# Nanobody design against a Mycena RlpA-like protein

The target is an RlpA-like protein double-psi beta-barrel domain-containing protein from Mycena.

Target sequence: MQFKFLALLSAFVTVAVAQELEDSGHLFIPDGALGSCGNPVLDTDLAVALGPAHWSDAFCGQTIQVAVQGSPSETVSVVVQDECLTCLKNQILLTPAAFTALIGNSPNKTIPVIYNLPE

Starting nanobody (numbered sequentially, like the target): QVQLVESGGGSAQPGGSLRLSCAVSGSIFEIFSLGWFRQAPGKQRELVARIRNYRISPNYADSVKGRFTISRDNGWNTVYLQSNSLKPEDSAVYYCNVKSADEDSIEPVDYWGQGTQVTVSS

The predicted pose of the binder on its target:
């Protein structure tokens, strides 16, 4: 009986490590402006800005995986480079390069995303 | 058609102030930033101040920090530049800029005003 509880706790911890966040991803145009991480952010960078609910300067330069909710296994690696102070809940901003990697040459500027925070 | 019309330029004494305005009209799909740039004769156009749609704090050129203040109305139809403690080095043509979404492309579109002259006596 105690061994089954320990096994359940291990499985629960594994599930908690795979935390997924869902919301809308919005296009932003950094145009070489300095981001909150202190680096210029280019439109051609694969980069993300996190909202206030999830922002930490400790995440700067770390890579996260982003996917369109309808295709959760087709992820794009993006680097945390900026903070989105106007984002609500789990919303994120993505550069043009990140959008192109996720949805190709589509003119859509908002997409439903799923992503994880850095560990 | 999108149009940007600057006003409020003119002459000032050193230490004086001017308030520039830019009226933004037309159907703009989504504004990413509003800003002011300037160009003096023989120099490249340079950023003065910019408001981005995802940040609260404006971005200022080092040469104007603490002297110039950019602001906008709630509707993003007007952007202002309050230019205090003016110096002869601030003399330039000041251009309003809007960077917006393009309905048919992920690539942004820049709109520019015709410019307004600011001249600070030496």
């Amino acid at each position: 009986m105690q061994f089954k509880f320990l096994a359940l706790l291990s499985a629960f911890v594994t599930v908690a490590v795979a935390q997924e966040l869902e919301d809308s991803g919005h296009l932003f145009i950094p145009d070489g402006a300095l981001g909150s991480c202190g680096n210029p952010v280019l439109d051609t960078d694969l980069a993300v800005a996190l909202g206030p609910a999830h922002w930490s300067d400790a995440f700067c330069g770390q890579t996260i995986q982003v996917a369109v909710q309808g295709s959760p296994s087709e992820t794009v690696s993006v680097v945390v480079q900026d903070e989105c102070l106007t984002c609500l809940k789990n919303q994120i901003l993505l550069t043009p390069a990140a959008f192109t990697a996720l949805i190709g040459n589509s003119p859509n500027k908002t997409i439903p995303v799923i992503y994880n925070l850095p560990e | 058609q999108v149009q940007l019309v600057e006003s409020g330029g003119g002459s000032a004494q050193p230490g004086g102030s001017l308030r520039l305005s830019c009226a933004v009209s037309g159907s703009i799909f989504e504004i990413f930033s509003l800003g002011w740039f300037r160009q003096a004769p023989g120099k490249q156009r340079e950023l003065v101040a910019r408001i981005r749609n995802y940040r609260i704090s404006p971005n200022y050129a080092d040469s104007v920090k603490g002297r110039f203040t950019i602001s906008r109305d709630n509707g993003w139809n007007t952007v202002y530049l309050q230019s205090n403690s003016l110096k002869p080095e601030d003399s330039a043509v000041y251009y309003c800029n809007v960077k917006s979404a393009d309905e048919d492309s992920i690539e942004p579109v820049d709109y520019w005003g015709q410019g307004t002259q600011v001249t600070v006596s030496s």

All structures and outcomes here are computational predictions, judged at the binding interface, rather than measurements.

## E to Y at position 30

The first mutant changes E to Y at position 30, in the binder's CDR1, where the glutamate makes no steady contact with the target. The Y30 variant is predicted to show weaker binding than the starting design.

The mutant has no reliable binding pose, and the contacts do not explain why, since E30 had none to lose. The starting design remains the template, the best design so far and the base for the next edit.

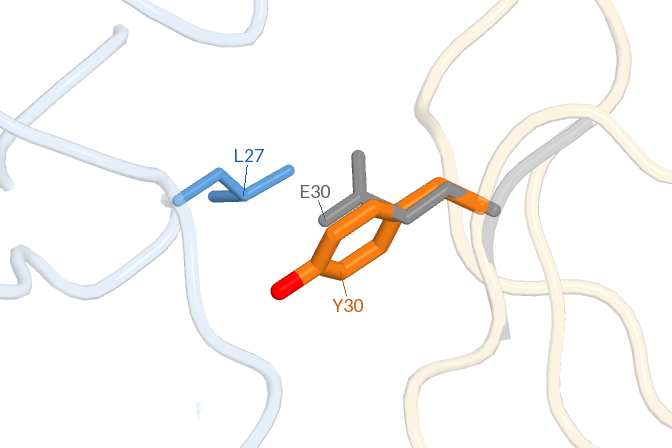
E to Y at position 30, laid onto the template's pose near target L27, with the old side chain in gray, the new one in orange and target residues in blue. These views use one predicted model apiece and draw its polar contacts as dashes; a bond that most other predictions lack is treated as absent in the text.

## F to D at position 29

This mutant changes F to D at position 29 in CDR1, where the phenylalanine rests against K109 in a target loop. With this edit, predicted binding improves.

Binder D29 forms a salt bridge with the same lysine. A ring can lie along a lysine's hydrocarbon stem, whereas a carboxylate pairs with its charged tip, and that pairing probably accounts for the gain. The mutant becomes the template.

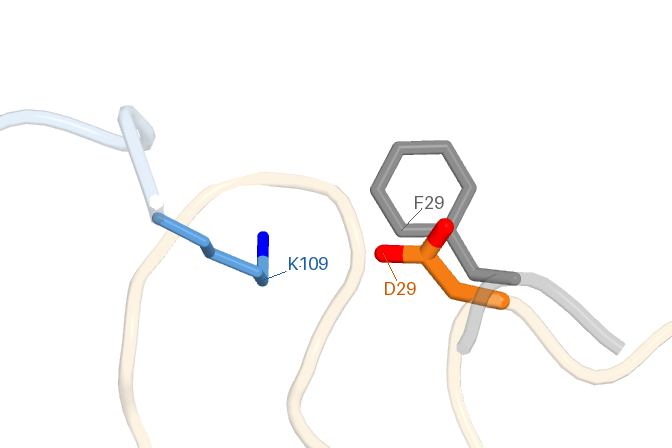
F to D at position 29, with target K109.

## I to V at position 106 and P to I at position 108

Two CDR3 edits come together: I to V at position 106 and P to I at position 108. Binder I106 sits against a hydrophobic patch made of the target's strand residue L27 and helix residues P96 and F99, while binder P108 touches target I29. The expected consequence of the pair is greatly weakened binding.

No dependable pose emerges. Valine is a carbon shorter than isoleucine and may not fill the patch, and removing proline may loosen the loop. Either edit could be responsible, and neither is kept.

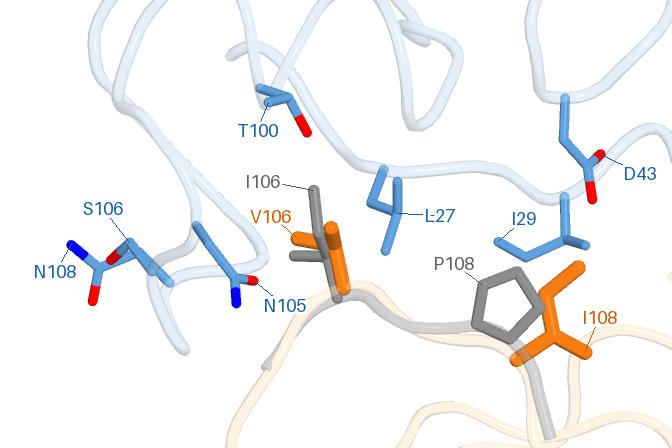
I to V at position 106 and P to I at position 108, with target residues including L27, I29 and T100.

## Y to R at position 54 and S to D at position 105

This mutant combines Y to R at position 54 in CDR2 with S to D at position 105 in CDR3. Binder Y54 lies against target F28 and L93, and its backbone hydrogen-bonds to that of target L85. Binder S105 has a backbone hydrogen bond with target K109. The computed call on the pair is far worse.

The complex cannot be placed with confidence. Putting a charge against two hydrophobic side chains is a plausible cause, but this mutant cannot separate that from the effect of the aspartate. The template is unchanged.

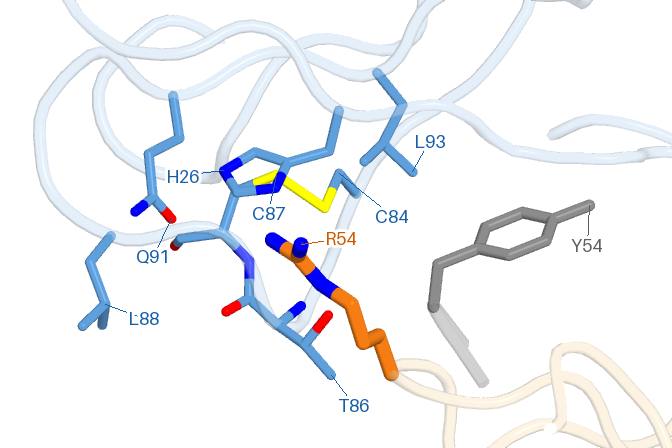
Y to R at position 54, laid onto the template's pose, with target residues including T86, L88 and L93.

## I to R at position 56

The edit is I to R at position 56 in CDR2, where the isoleucine leans on L85 in a target loop. With R56 in place, the modelled binder engages the target about as well as the template does.

The arginine still touches target L85, and binder R50 gains a hydrogen bond to the backbone of target D31. Arginine's long stem can probably stand in for isoleucine if its charged end stays in solvent. With no clear gain, the template keeps I56.

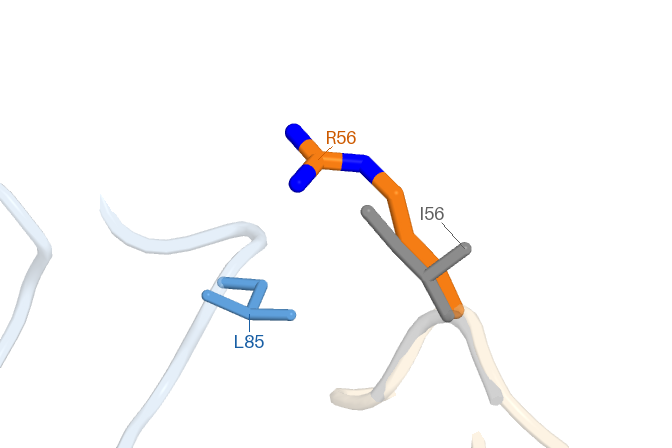
I to R at position 56, with target L85.

## E to Y at position 30, alongside D29

The edit E to Y at position 30 is now made on the template carrying D29, where binder E30 still has no steady target contact. This variant is expected to show stronger binding than the template.

Binder Y30 settles against target K109, and the interface shifts around it. Binder R52 and R55 gain hydrogen bonds to the backbone of target P30 and L34 respectively, and binder I106 reaches target P107. The binder gives up the contacts of F32 with target F28 and of A101 with target K109, along with the backbone bond between Y54 and target L85.

The same edit fared worse beside F29, so its value depends on its neighbor. Perhaps the smaller aspartate leaves room for a ring to lie along the lysine. This mutant becomes the template.

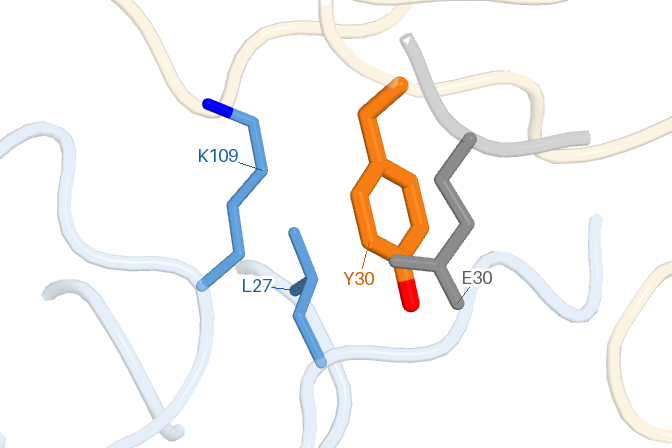
E to Y at position 30, with target L27 and K109.

## R to Y at position 52

This mutant changes R to Y at position 52 in CDR2. The arginine touches target A33 and hydrogen-bonds to the backbone of target P30. As for predicted binding, it is essentially unaffected.

The tyrosine keeps the A33 contact without the hydrogen bond. Binder F32 regains target F28 and binder I106 picks up target P96 and F99, while the salt bridge from binder D29 to target K109 disappears. These changes seem to cancel, suggesting that the position does not need a positive charge. The template retains R52.

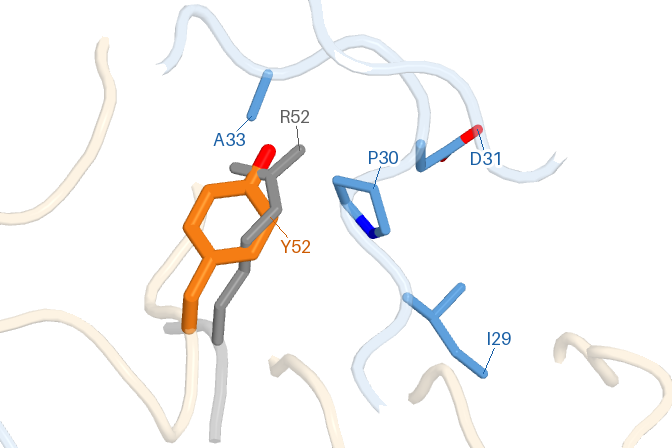
R to Y at position 52, with target I29, P30, D31 and A33.

## Y to S at position 30 and R to S at position 52

The edits are Y to S at position 30 and R to S at position 52. Binder Y30 rests on target K109, and binder R52 contacts target A33 and the backbone of P30. The predicted consequence is much weaker binding.

No trustworthy pose is found. Serine is probably too short to make the contacts of either residue, although the pair does not show which loss matters more. Both edits are dropped.

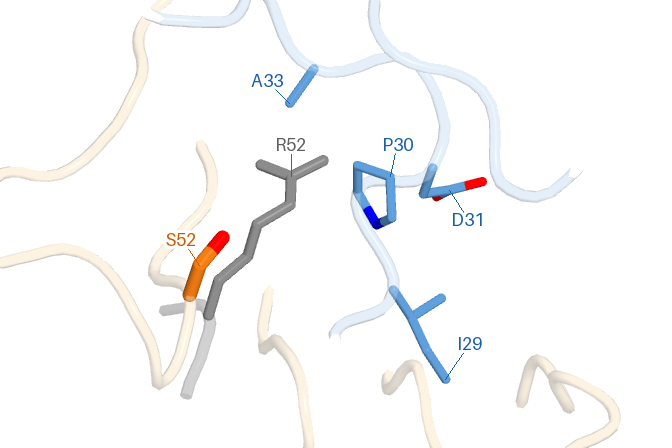
R to S at position 52, with target I29, P30, D31 and A33.

## N to D at position 53 and S to K at position 57

Two CDR2 edits are combined: N to D at position 53 and S to K at position 57. Neither original residue touches the target consistently. The computed call is far worse.

The mutant lacks a convincing pose, and lost side-chain contacts cannot explain it. The new charges might disturb the loop that presents binder Y54, R55 and I56, but neither edit is tested alone. The template stays as it is.

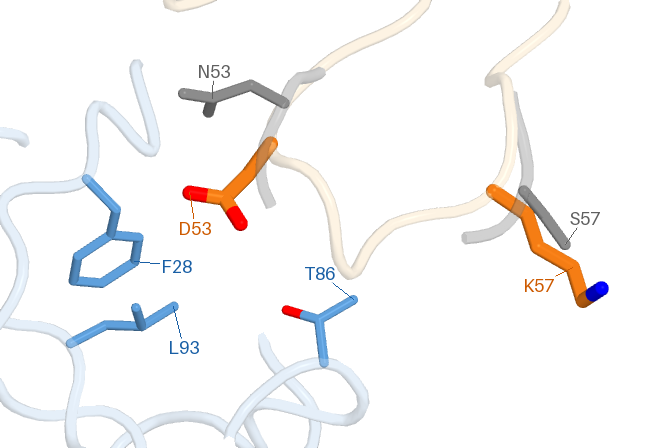
N to D at position 53 and S to K at position 57, laid onto the template's pose, with target F28, T86 and L93.

## R to S at position 52

Here R to S at position 52 is the only edit, replacing the arginine that meets target P30 and A33. With S52 in place, the target is predicted to be engaged far less well than by the template.

Again there is no reliable pose, so this edit suffices for a large loss even with Y30 present. Tyrosine is tolerated here without the charge or the hydrogen bond, so what serine lacks is probably the bulk to reach target A33. The edit is not kept.

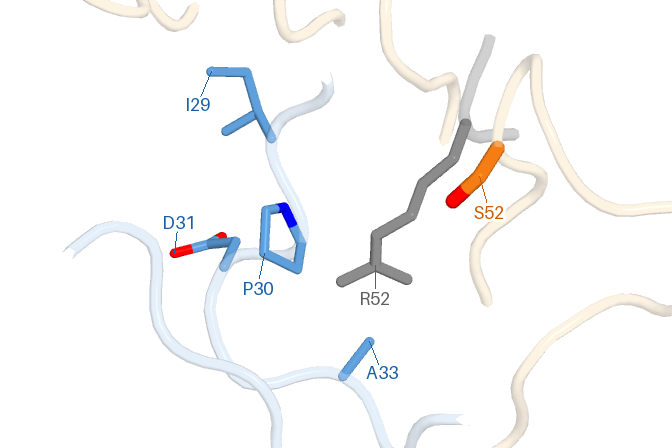
R to S at position 52, with target I29, P30, D31 and A33.

## E to F at position 103

This mutant changes E to F at position 103 in CDR3, where the glutamate only grazes target P107 and K109. The F103 variant is expected to show much weaker binding than the template.

The phenylalanine brushes the same residues just as lightly. Binder F32 gains target F28, and binder R55 loses its hydrogen bond to the backbone of target L34. These small shifts do not explain so large a drop. Possibly an acid is useful near the lysine, while a ring is left exposed. The template keeps E103.

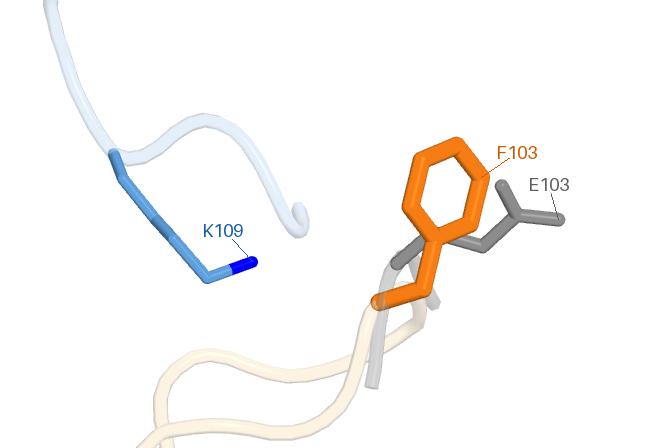
E to F at position 103, with target K109.

## R to F at position 52

The edit is R to F at position 52, replacing the side chain that touches target A33 and bonds to the backbone of target P30. In the model, binding improves.

Binder F52 lies against both P30 and A33. The binder's F32 regains target F28, its R50 bonds to the backbone of target D31, and its I106 gains target P96 while losing P107. The salt bridge from binder D29 to target K109 is lost.

Proline and alanine offer a nonpolar surface that likely suits a plain ring. Serine would fall short of it, while arginine and tyrosine reach it but bring polar ends that may offset the benefit. This mutant becomes the template.

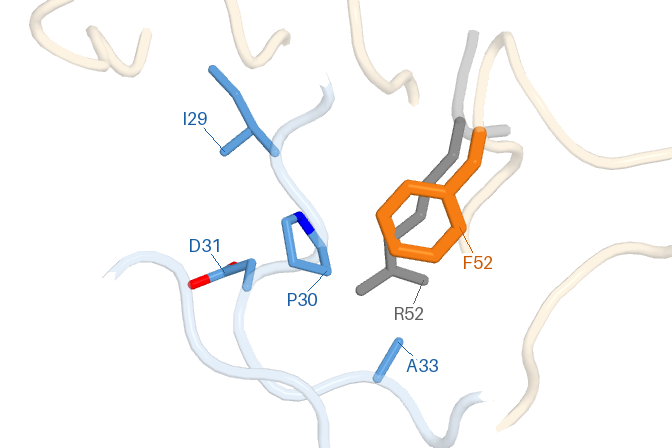
R to F at position 52, with target I29, P30, D31 and A33.

## D to E at position 102

This mutant changes D to E at position 102 in CDR3, where the aspartate has a backbone hydrogen bond with target K109. The predicted consequence is preserved binding.

Binder E102 makes the same bond. The charge is unchanged and the contact involves backbone, so an extra methylene probably matters little. The template keeps D102.

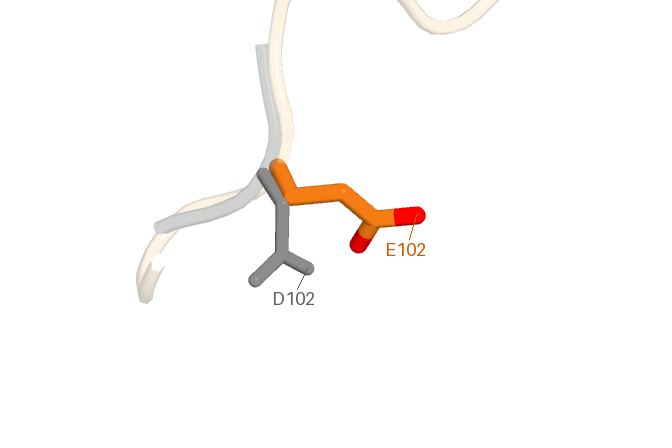
D to E at position 102, with no target residue close enough to be drawn.

## Y to R at position 54

The edit Y to R at position 54 is now made alone. In this template, the tyrosine rests on target F28 and L93. The computed call is far worse.

No credible pose remains, as in the earlier mutant containing R54. The hydrophobic pair on the target probably needs a ring against it and offers nothing to compensate a charge. Y54 is retained.

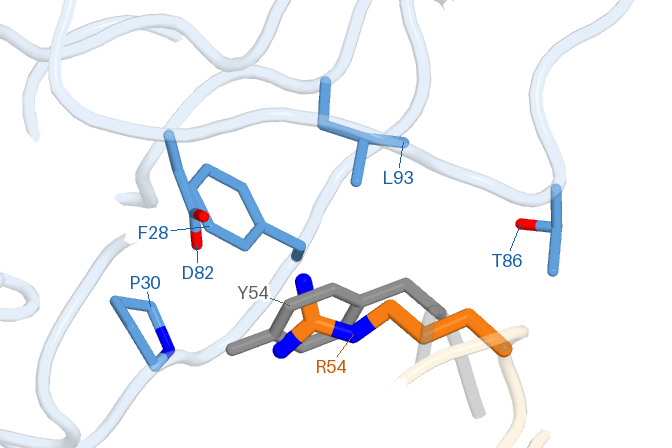
Y to R at position 54, laid onto the template's pose, with target residues including F28 and L93.

## R to K at position 55 and A to V at position 101

This mutant pairs R to K at position 55 in CDR2 with A to V at position 101 in CDR3. Binder R55 forms a salt bridge with target D82 and a hydrogen bond to the backbone of target L34, while binder A101 has only glancing contact with target K109. With both edits in place, the target is predicted to be engaged better than by the template.

Binder K55 preserves both of the arginine's interactions, and V101 now presses against K109. Binder E103 gains a backbone hydrogen bond with that lysine, and binder I106 regains target P107. Valine may fill space beside the lysine's stem, but neither edit is isolated, so the credit belongs to the pair. Both are carried forward.

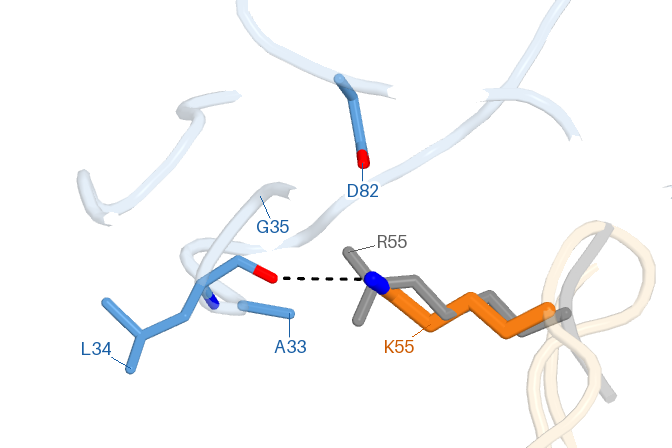
R to K at position 55, with target A33, L34, G35 and D82.

## The resulting design

The best design overall carries D29, Y30, F52, K55 and V101. Its modelled interface is confident, and it is predicted to bind far better than the starting nanobody.

Final sequence: QVQLVESGGGSAQPGGSLRLSCAVSGSIDYIFSLGWFRQAPGKQRELVARIFNYKISPNYADSVKGRFTISRDNGWNTVYLQSNSLKPEDSAVYYCNVKSVDEDSIEPVDYWGQGTQVTVSS

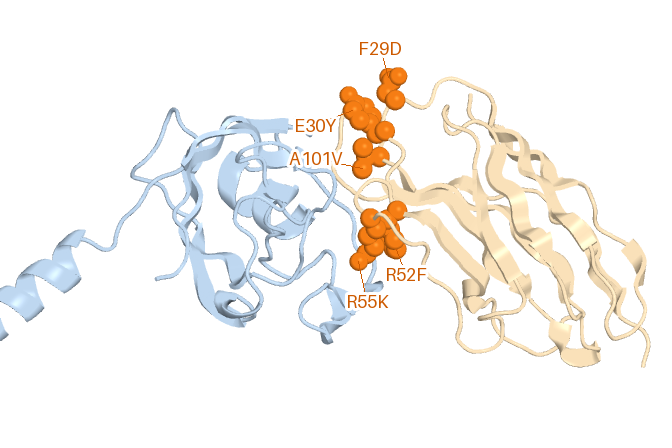
The whole final complex, with the target in pale blue, the binder in pale orange and the side chains that differ from the start as orange spheres.

## What this target wants from a binder

The predictions favor nonpolar contact along the target's stretch from L27 to A33. Binder F32 covers target L27, F28 and I29, and binder Y54 covers F28 and L93. Position 52 needs a large side chain against target P30 and A33, with phenylalanine the best of those tried. Binder I106 meets target L27, F99 and P107, and binder P108 meets I29. Position 56, against target L85, accepts isoleucine or arginine.

The modelled interface pairs the target's acids with basic side chains: binder R50 and K99 with target D31, and binder position 55 with target D82. Target K109 is flanked by binder Y30 and V101 and makes backbone hydrogen bonds with binder D102, E103 and S105. Y30 helps beside D29 but not beside F29, so those residues are best kept together, even though D29's salt bridge does not persist.

The predictions argue against serine at binder position 52, arginine at 54 and phenylalanine at 103. They also disfavor V106 with I108, and D53 with K57, each tested only as a pair. Positions with little or no target contact should not be assumed free to change.